The target is the two-component response regulator YesN from Paenibacillus, or possibly a single domain of it.

Target sequence: MTDETFVQYRIKKRMEKAKKLLAIPHYKITDISFEVGYADHPHFTKTFKKVTGRTPSEYRELLGIE

The binder is an antibody Fv, which starts as: VH: QVQLQESGPGLVKPSETLSLTCTVSGGSISNSNFAWGWIRQPPGKGLEWIGSILHSGTTYYNPSLKSRVTISVDTSKNQFSLKMNSMTAADTAVYYCARQFALLLADSGGYILTPLEYWGQGTLVTVSS VL: QSALTQPPSVSGAPGQRVAISCTGSSANIGAGSPVHWYQQLPRTAPKLLIYGRKRRASGVPDRFSGSQSGTSASLVITGLQPEDEADYFCQSYDRRLNSQVFGTGTKVTVL

Predicted structure:
């Protein structure tokens, strides 16, 4: 297993955790980004979109949560 | 950019089984964020969702069709397939494959499968003797 | 059968505003399930137009807008253009049926 593989695995686990937290009503996206290990909210948003195809706010809206 | 293409016979005899395949390019069918769906449209009529499949093999079916529909995935070929038994003239339609967004529910681990983001061109299937 | 009802047709002259209703039930739109809209141009596959109640899909002009309230949703086209002549379908998730349900479809005619 390469260093790249470990990095990709870590990102995947963080994004899976983020998806679960986004399904909780009223949990601020900035708090979710911090909880999953991102101090830089724009970086979290960009990474989440790259991995899942949607921004965190779009993901939440598709669930029917505002 | 993700593209989807349906393939299979355009003519099916009554009582026989329809078999269609959708080939996915520009993206991986193994991506857990998406589901892969089949939709049909009888000529001049509306859209009917047939069913969808996750990369894991978990399937979701329209209850009105579920007794005669099987959807499967072949991750090695980046394809998913539809089989529909006991075809009748009422099943004549354009059949579309599509990518859906798979949304993870917080407490059950289940999924909601919307929207239908990318569609194939469709293939007309006529049921006739 | 369809769980969402749309008018069969609406029409307008170029530049006018048309609105397409999508009426559901407490099991789908009324339960908060987001409505998505699809445009189907003649002899083509449907394409995603509006998702998540009001978000425009990539490349969709801002003259298309969506809204949702109670058990109903609406698609509005302002500044109607000849290329908008198409069939439009709403879609939502129905919790009672555990199914994706489409609207009955609306043909938009540009006069």
């Amino acid at each position: 297993m390469t260093d790249e593989t470990f990095v990709q695995y870590r990102i995947k686990k963080r994004m899976e955790k983020a998806k679960k937290l986004l399904a909780i009503p009223h949990y601020k996206i900035t708090d979710i980004s911090f909880e999953v290990g991102y101090a830089d909210h724009p970086h979290f948003t960009k990474t989440f979109k790259k991995v899942t195809g949607r921004t965190p706010s779009e993901y939440r809206e598709l669930l029917g949560i505002e | 950019q993700v593209q989807l293409q349906e393939s299979g016979p355009g003519l099916v005899k009554p009582s026989e089984t329809l078999s269609l395949t959708c080939t996915v390019s520009g993206g991986s069918i193994s991506n857990s964020n998406f589901a892969w769906g089949w939709i049909r449209q009888p000529p001049g009529k509306g859209l009917e969702w047939i069913g969808s499949i996750l990369h894991s093999g978990t399937t979701y079916y329209n209850p009105s069709l579920k007794s005669r529909v099987t959807i499967s995935v072949d991750t090695s070929k980046n394809q998913f397939s539809l089989k529909m038994n006991s075809m009748t003239a009422a099943d004549t339609a354009v059949y579309y494959c599509a990518r859906q967004f798979a949304l993870l529910l917080a407490d059950s681990g289940g999924y909601i499968l919307t929207p239908l983001e990318y569609w194939g061109q469709g293939t007309l299937v006529t049921v006739s003797s | 059968q369809s769980a969402l009802t749309q008018p069969p047709s609406v029409s307008g002259a170029p530049g006018q505003r048309v609105a397409i209703s999508c009426t559901g039930s407490s099991a789908n739109i009324g339960a908060g399930s987001p409505v998505h809209w699809y445009q189907q141009l003649p002899r083509t596959a449907p394409k995603l137009l509006i998702y998540g109640r009001k978000r425009r899909a990539s490349g969709v002009p801002d003259r298309f807008s969506g809204s949702q309230s109670g058990t109903s949703a609406s698609l509005v086209i302002t500044g109607l253009q000849p290329e908008d002549e198409a069939d439009y379908f709403c879609q939502s998730y129905d919790r009672r049926l555990n199914s994706q349900v489409f609207g009955t479809g609306t043909k938009v005619t540009v006069l």

The site is mostly helical. Target residues V51, T52, Y59, L62 and L63 offer a largely nonpolar surface, with charges supplied by K19, K20, R54, E58 and E61. Numbering runs sequentially along each chain and follows no antibody scheme. Every structure and binding outcome here is computed, not measured. Each design mutates the parent sequence, meaning the best so far, and its mutations carry forward only if it improves on that parent.

The first design makes light-chain P34→H in CDR-L1, where the proline rests against target L62, L63 and G64. It is predicted to bind worse. No reliable pose emerges, so new contacts cannot be read, but a larger, polar ring may fit poorly beside the two leucines.

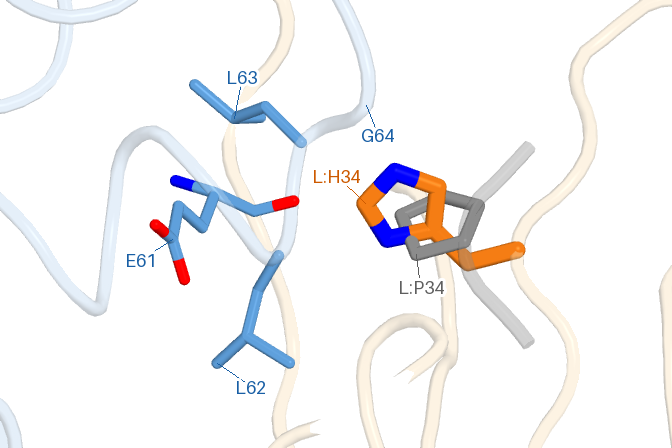
Light-chain P34→H near target L62, L63 and G64, with the old side chain gray, the new one orange and target residues blue. The close-ups each come from a single predicted structure, whose polar contacts are dashed; some don't hold up in repeat predictions, and the text doesn't count them.

Heavy-chain E117→W replaces a CDR-H3 glutamate that forms a salt bridge with target R54. Computed binding goes down, and the antibody's placement is uncertain. Tryptophan cannot supply the negative charge, and its bulk may add to the cost.

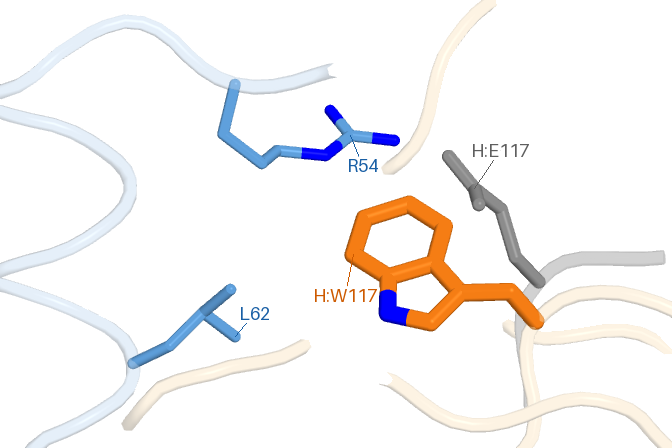
Heavy-chain E117→W beside target R54 and L62.

Next comes light-chain P34→G + R53→I + R55→H. P34 lies on target L62, L63 and G64, light-chain R53 grazes G64 and E66, and light-chain R55 pairs with the charges of E58 and E61. The predicted effect is negative, with no dependable structure. Losing the proline ring or the salt bridges could explain it, but the mutations cannot be separated.

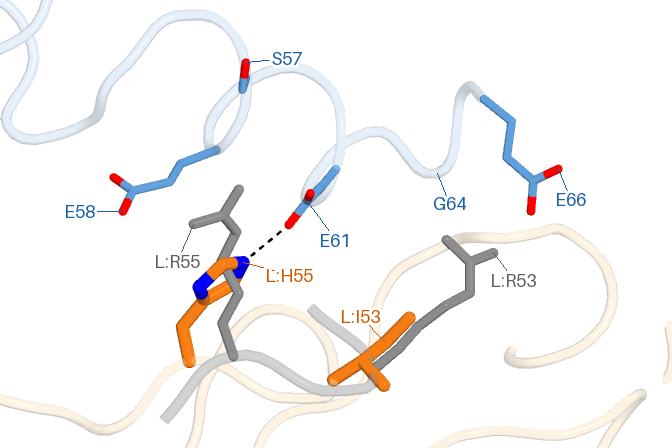
Light-chain R55→H and R53→I with target E58, E61, G64 and E66.

Heavy-chain N33→D alters a CDR-H1 asparagine that hydrogen-bonds to target K19 and the V51 backbone and touches T52. This is predicted to weaken binding, and the pose is unresolved. Although aspartate might seem suited to a nearby lysine, it lacks the amide's hydrogen-bond donor, which the target backbone may need.

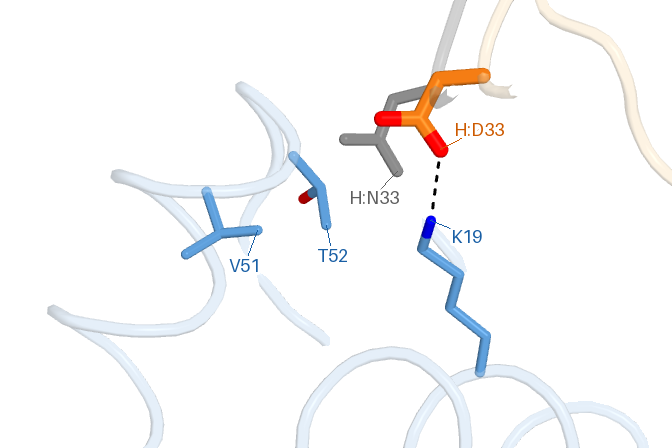
Heavy-chain N33→D among target K19, V51 and T52.

In CDR-H3, heavy-chain P115→F replaces a proline that contacts target L62. The design is predicted to bind better and becomes the parent sequence. Phenylalanine reaches both L62 and R54, and an aromatic face suits leucine and arginine alike. That broader packing probably outweighs the contacts lost elsewhere with target T52, K20 and A23. Light-chain R55 also gains a hydrogen bond to target S57.

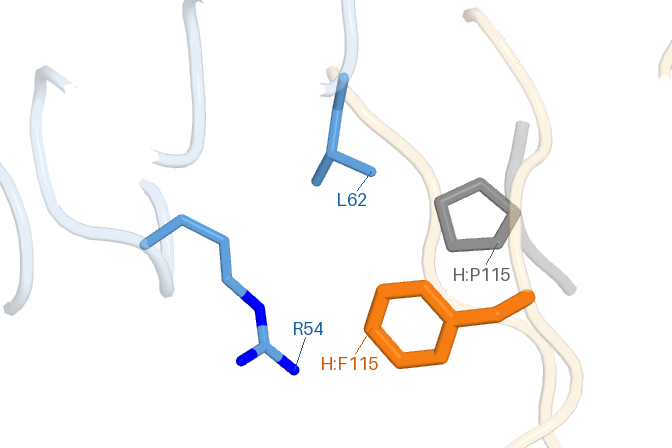
Heavy-chain P115→F next to target R54 and L62.

Heavy-chain L105→V shortens a residue that only brushes target K19, Y59 and L63. Computed binding goes up, and the mutation is kept. Valine itself just skims L63, so the benefit may come from how the loop settles. Heavy-chain N33 and L104 regain their packing on target T52 and K20, although light-chain hydrogen bonds to target E58 and S57 disappear.

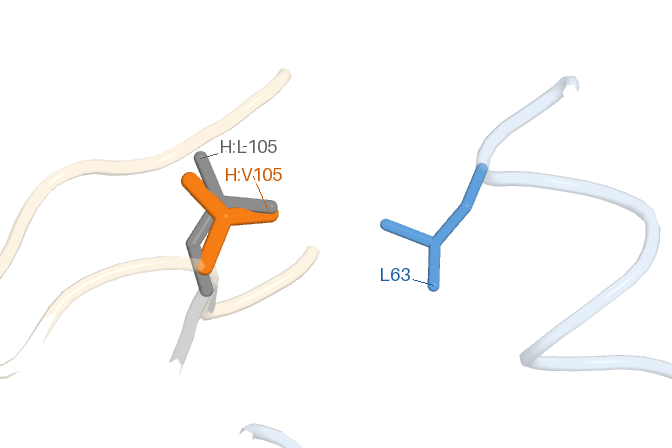
Heavy-chain L105→V near target L63, with the old binder laid onto the new pose.

Light-chain R53→K swaps one positive residue for another at a position in faint contact with target E61, G64 and E66. The result is expected to be a weaker binder. Lysine retains only a glancing contact with E66. Arginine's longer reach may help near these glutamates, though such marginal contacts explain little.

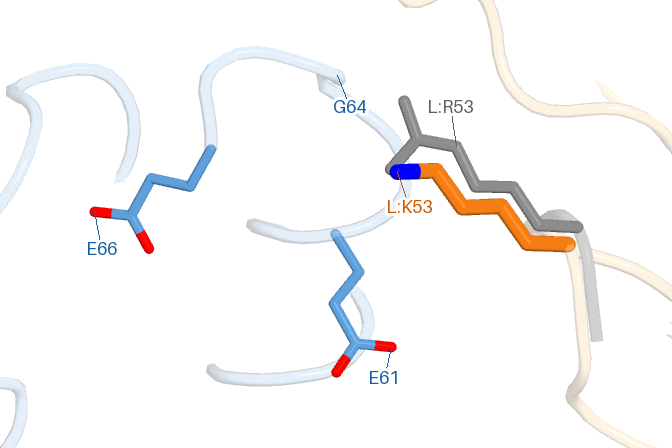
Light-chain R53→K with target E61, G64 and E66.

Light-chain R55→Y replaces the CDR-L2 arginine that forms salt bridges with target E58 and E61. Computed binding is about unchanged, so the parent sequence stays. Tyrosine lies against both glutamates and hydrogen-bonds to E61, while light-chain Y51 gains a hydrogen bond to E58. These contacts appear to offset the lost charge pairs.

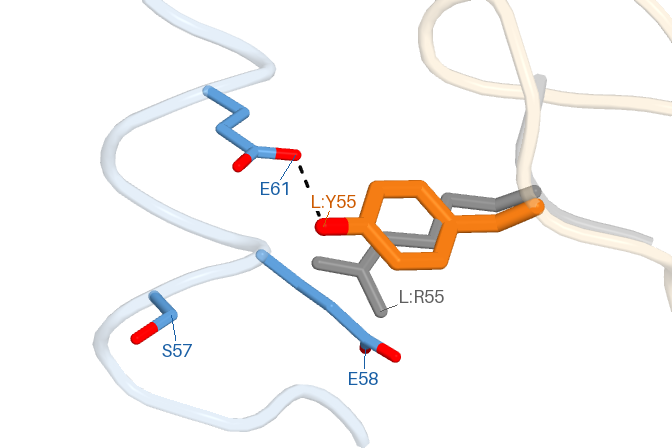
Light-chain R55→Y beside target S57, E58 and E61.

Heavy-chain D107→P + light-chain Y51→W + light-chain R55→D changes both chains. D107 forms a salt bridge with target K20, the framework residue Y51 touches and hydrogen-bonds to target R54, and R55 pairs with target E58 and E61. The design is predicted to bind far worse. Proline loses the K20 bridge, tryptophan contacts R54, E58 and L62 without the hydrogen bond, and aspartate sits close to the negative E58. Repulsion and lost polar contacts plausibly overwhelm the gains elsewhere, though no mutation is tested alone.

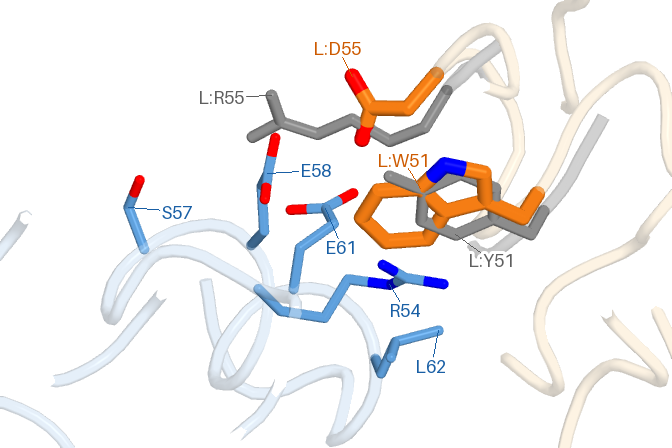
Light-chain Y51→W and R55→D with target R54, E58, E61 and L62.

Another design combines heavy-chain L103→W + heavy-chain V105→I + light-chain P34→N. L103 nestles against target Y59, L62 and L63, V105 grazes L63, and P34 meets L62 and G64. Computed binding goes down sharply, leaving no trustworthy pose. Tryptophan may be too large for this patch, but the other mutations could also contribute.

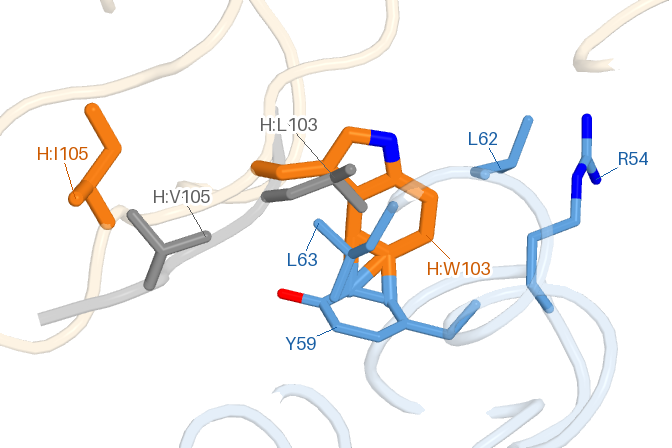
Heavy-chain L103→W and V105→I near target Y59, L62 and L63.

Heavy-chain L103→V + light-chain R55→Y revisits the leucine on target Y59, L62 and L63 and the arginine at target E58 and E61. The pair is predicted to strengthen binding, and both enter the parent sequence. Valine keeps the leucine's partners, while heavy-chain I112 and T114 now reach target L63 and L62, respectively. Tyrosine makes the same contacts as before. Since R55→Y alone is neutral on this same parent, the gain likely depends on valine, whose smaller size may let the loop lie closer.

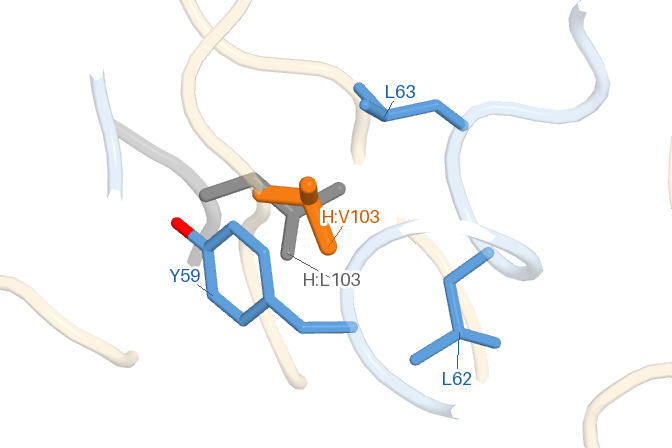
Heavy-chain L103→V against target Y59, L62 and L63.

Heavy-chain F115→Y + heavy-chain E117→D + light-chain Y51→K changes the surroundings of target R54. F115 lies against it and L62, E117 pairs with its charge, and Y51 hydrogen-bonds to it and E58. The predicted effect is strongly negative, and the complex cannot be placed with confidence. An added hydroxyl, a shorter acid and a new positive charge may together spoil the arginine's fit.

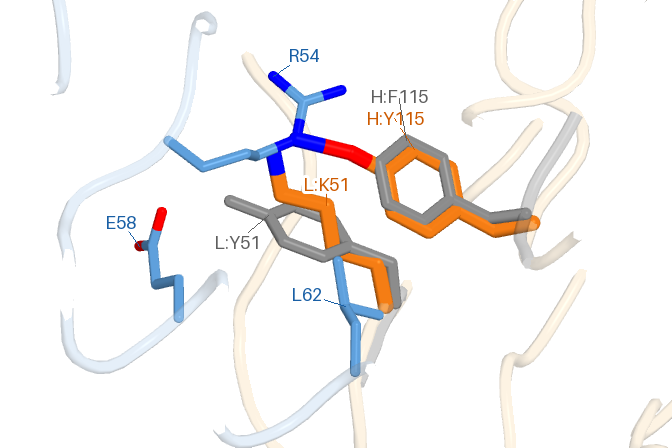
Light-chain Y51→K and heavy-chain F115→Y around target R54, E58 and L62.

Light-chain G52→L adds a side chain where glycine lightly touches target E61 and L62. This design is expected to be a much weaker binder. Without a reliable pose the cause is uncertain: there may be no room for leucine, or CDR-L2 may need a backbone shape that glycine allows.

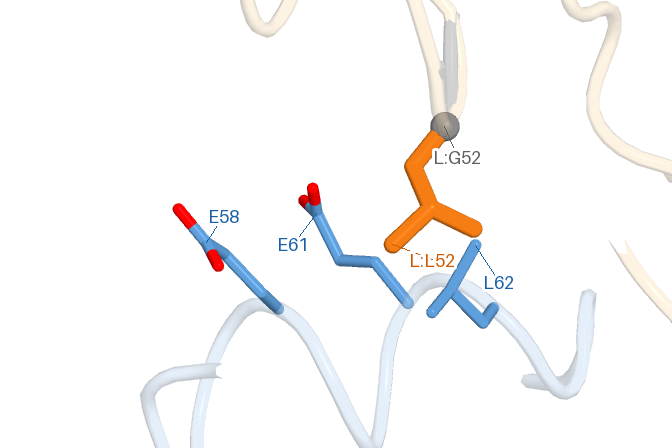
Light-chain G52→L near target E58, E61 and L62, with the variant laid onto the earlier design's pose.

Light-chain Y93→L + R96→S + S99→A changes CDR-L3 residues that have no consistent contact with the target. The predicted effect is positive, and all three are retained. The new residues make no steady contact either, but neighboring light-chain R95 gains a hydrogen bond to the target L63 backbone. An indirect shift of the loop is plausible, with no single mutation identifiable as the cause.

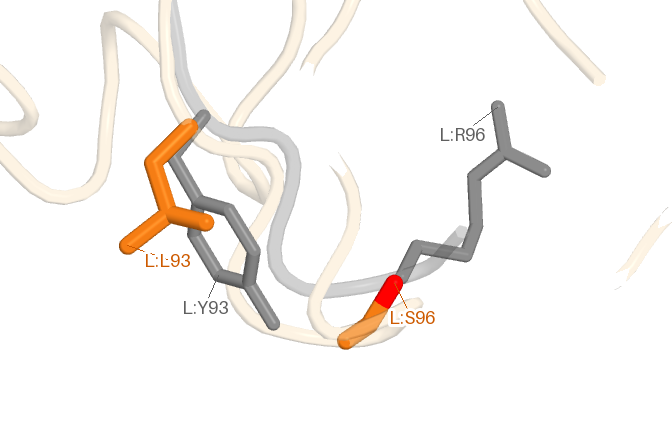
Light-chain Y93→L and R96→S, with no target residue close enough to draw.

In heavy-chain L104→I + I112→S + E117→D, the original L104 contacts target K19 and K20 and hydrogen-bonds through its backbone to Y59. I112 rests on target L63, and E117 pairs with target R54. Computed binding stays about level, and the parent sequence stands. Isoleucine preserves the contacts at 104, serine only brushes L63, and aspartate loses the salt bridge. The contacts do not explain why these losses cost so little.

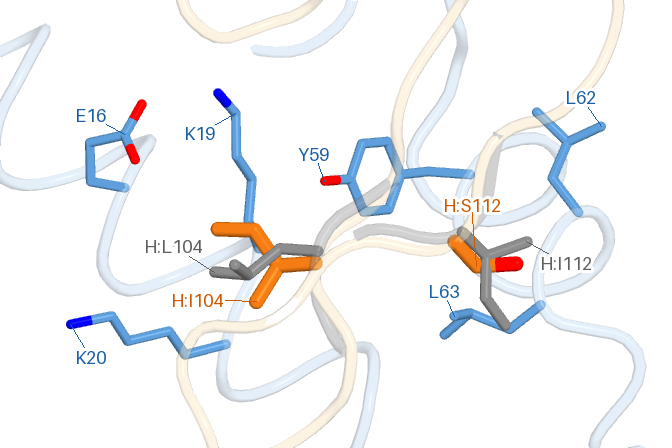
Heavy-chain L104→I and I112→S with target K19, K20, Y59 and L63.

Heavy-chain F101→H + T114→Y replaces a phenylalanine lying across target T52, R54, Y59 and L62, and a threonine touching L62. It is predicted to weaken binding greatly, and no convincing pose results. Histidine may be too polar for this central position, tyrosine may crowd the loop, or both.

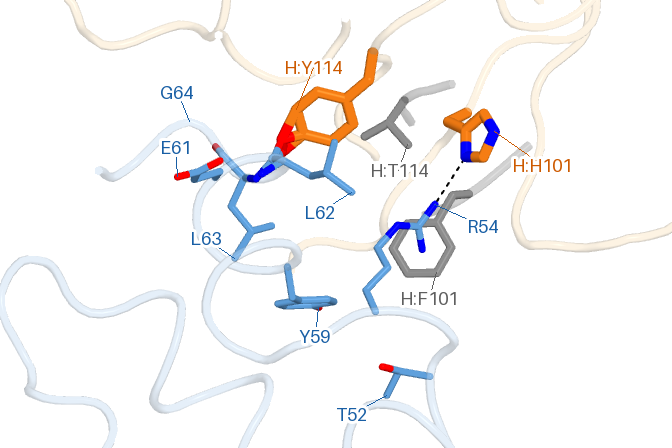
Heavy-chain F101→H and T114→Y among target T52, R54, Y59 and L62.

The best design overall carries heavy-chain L103→V + L105→V + P115→F and light-chain R55→Y + Y93→L + R96→S + S99→A. It is predicted to bind far better than the starting antibody, with a confidently modelled interface.

Its sequence is: VH: QVQLQESGPGLVKPSETLSLTCTVSGGSISNSNFAWGWIRQPPGKGLEWIGSILHSGTTYYNPSLKSRVTISVDTSKNQFSLKMNSMTAADTAVYYCARQFAVLVADSGGYILTFLEYWGQGTLVTVSS VL: QSALTQPPSVSGAPGQRVAISCTGSSANIGAGSPVHWYQQLPRTAPKLLIYGRKYRASGVPDRFSGSQSGTSASLVITGLQPEDEADYFCQSLDRSLNAQVFGTGTKVTVL

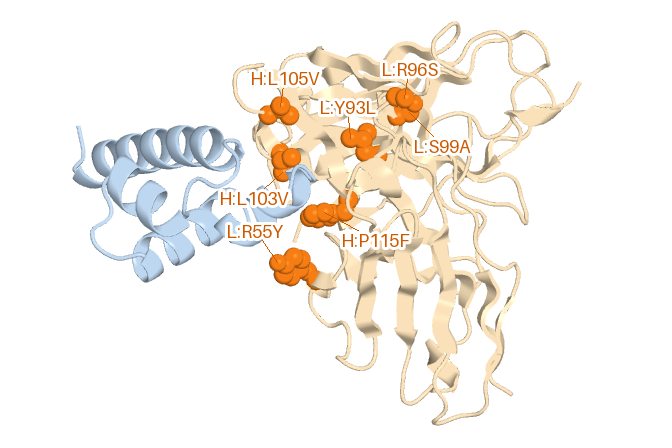
The whole final complex, with the target pale blue, the binder pale orange and side chains that differ from the start as orange spheres.

The predictions favor a binder that covers target Y59, L62 and L63 with closely fitted nonpolar side chains from CDR-H3. That means phenylalanine at heavy-chain 101, compact valines at 103 and 105, and phenylalanine at 115 to span target L62 and R54. Leucine, or apparently isoleucine, at heavy-chain 104 serves to pack against target K19 and K20.

Around this core, they favor an amide at heavy-chain 33 and, on the light chain, proline at 34, tyrosine at 51, glycine at 52 and arginine at 53. Light-chain 55 can meet target E58 and E61 with either arginine or tyrosine. Glutamate at heavy-chain 117 suits target R54, although its salt bridge appears dispensable in one combination. The predictions argue against bulk at light-chain 52 and heavy-chain 117. Less certainly, because the evidence comes from combined mutations, they also disfavor a large ring at heavy-chain 103 or 114, a polar residue at heavy-chain 101, and like charges beside target R54 or E58.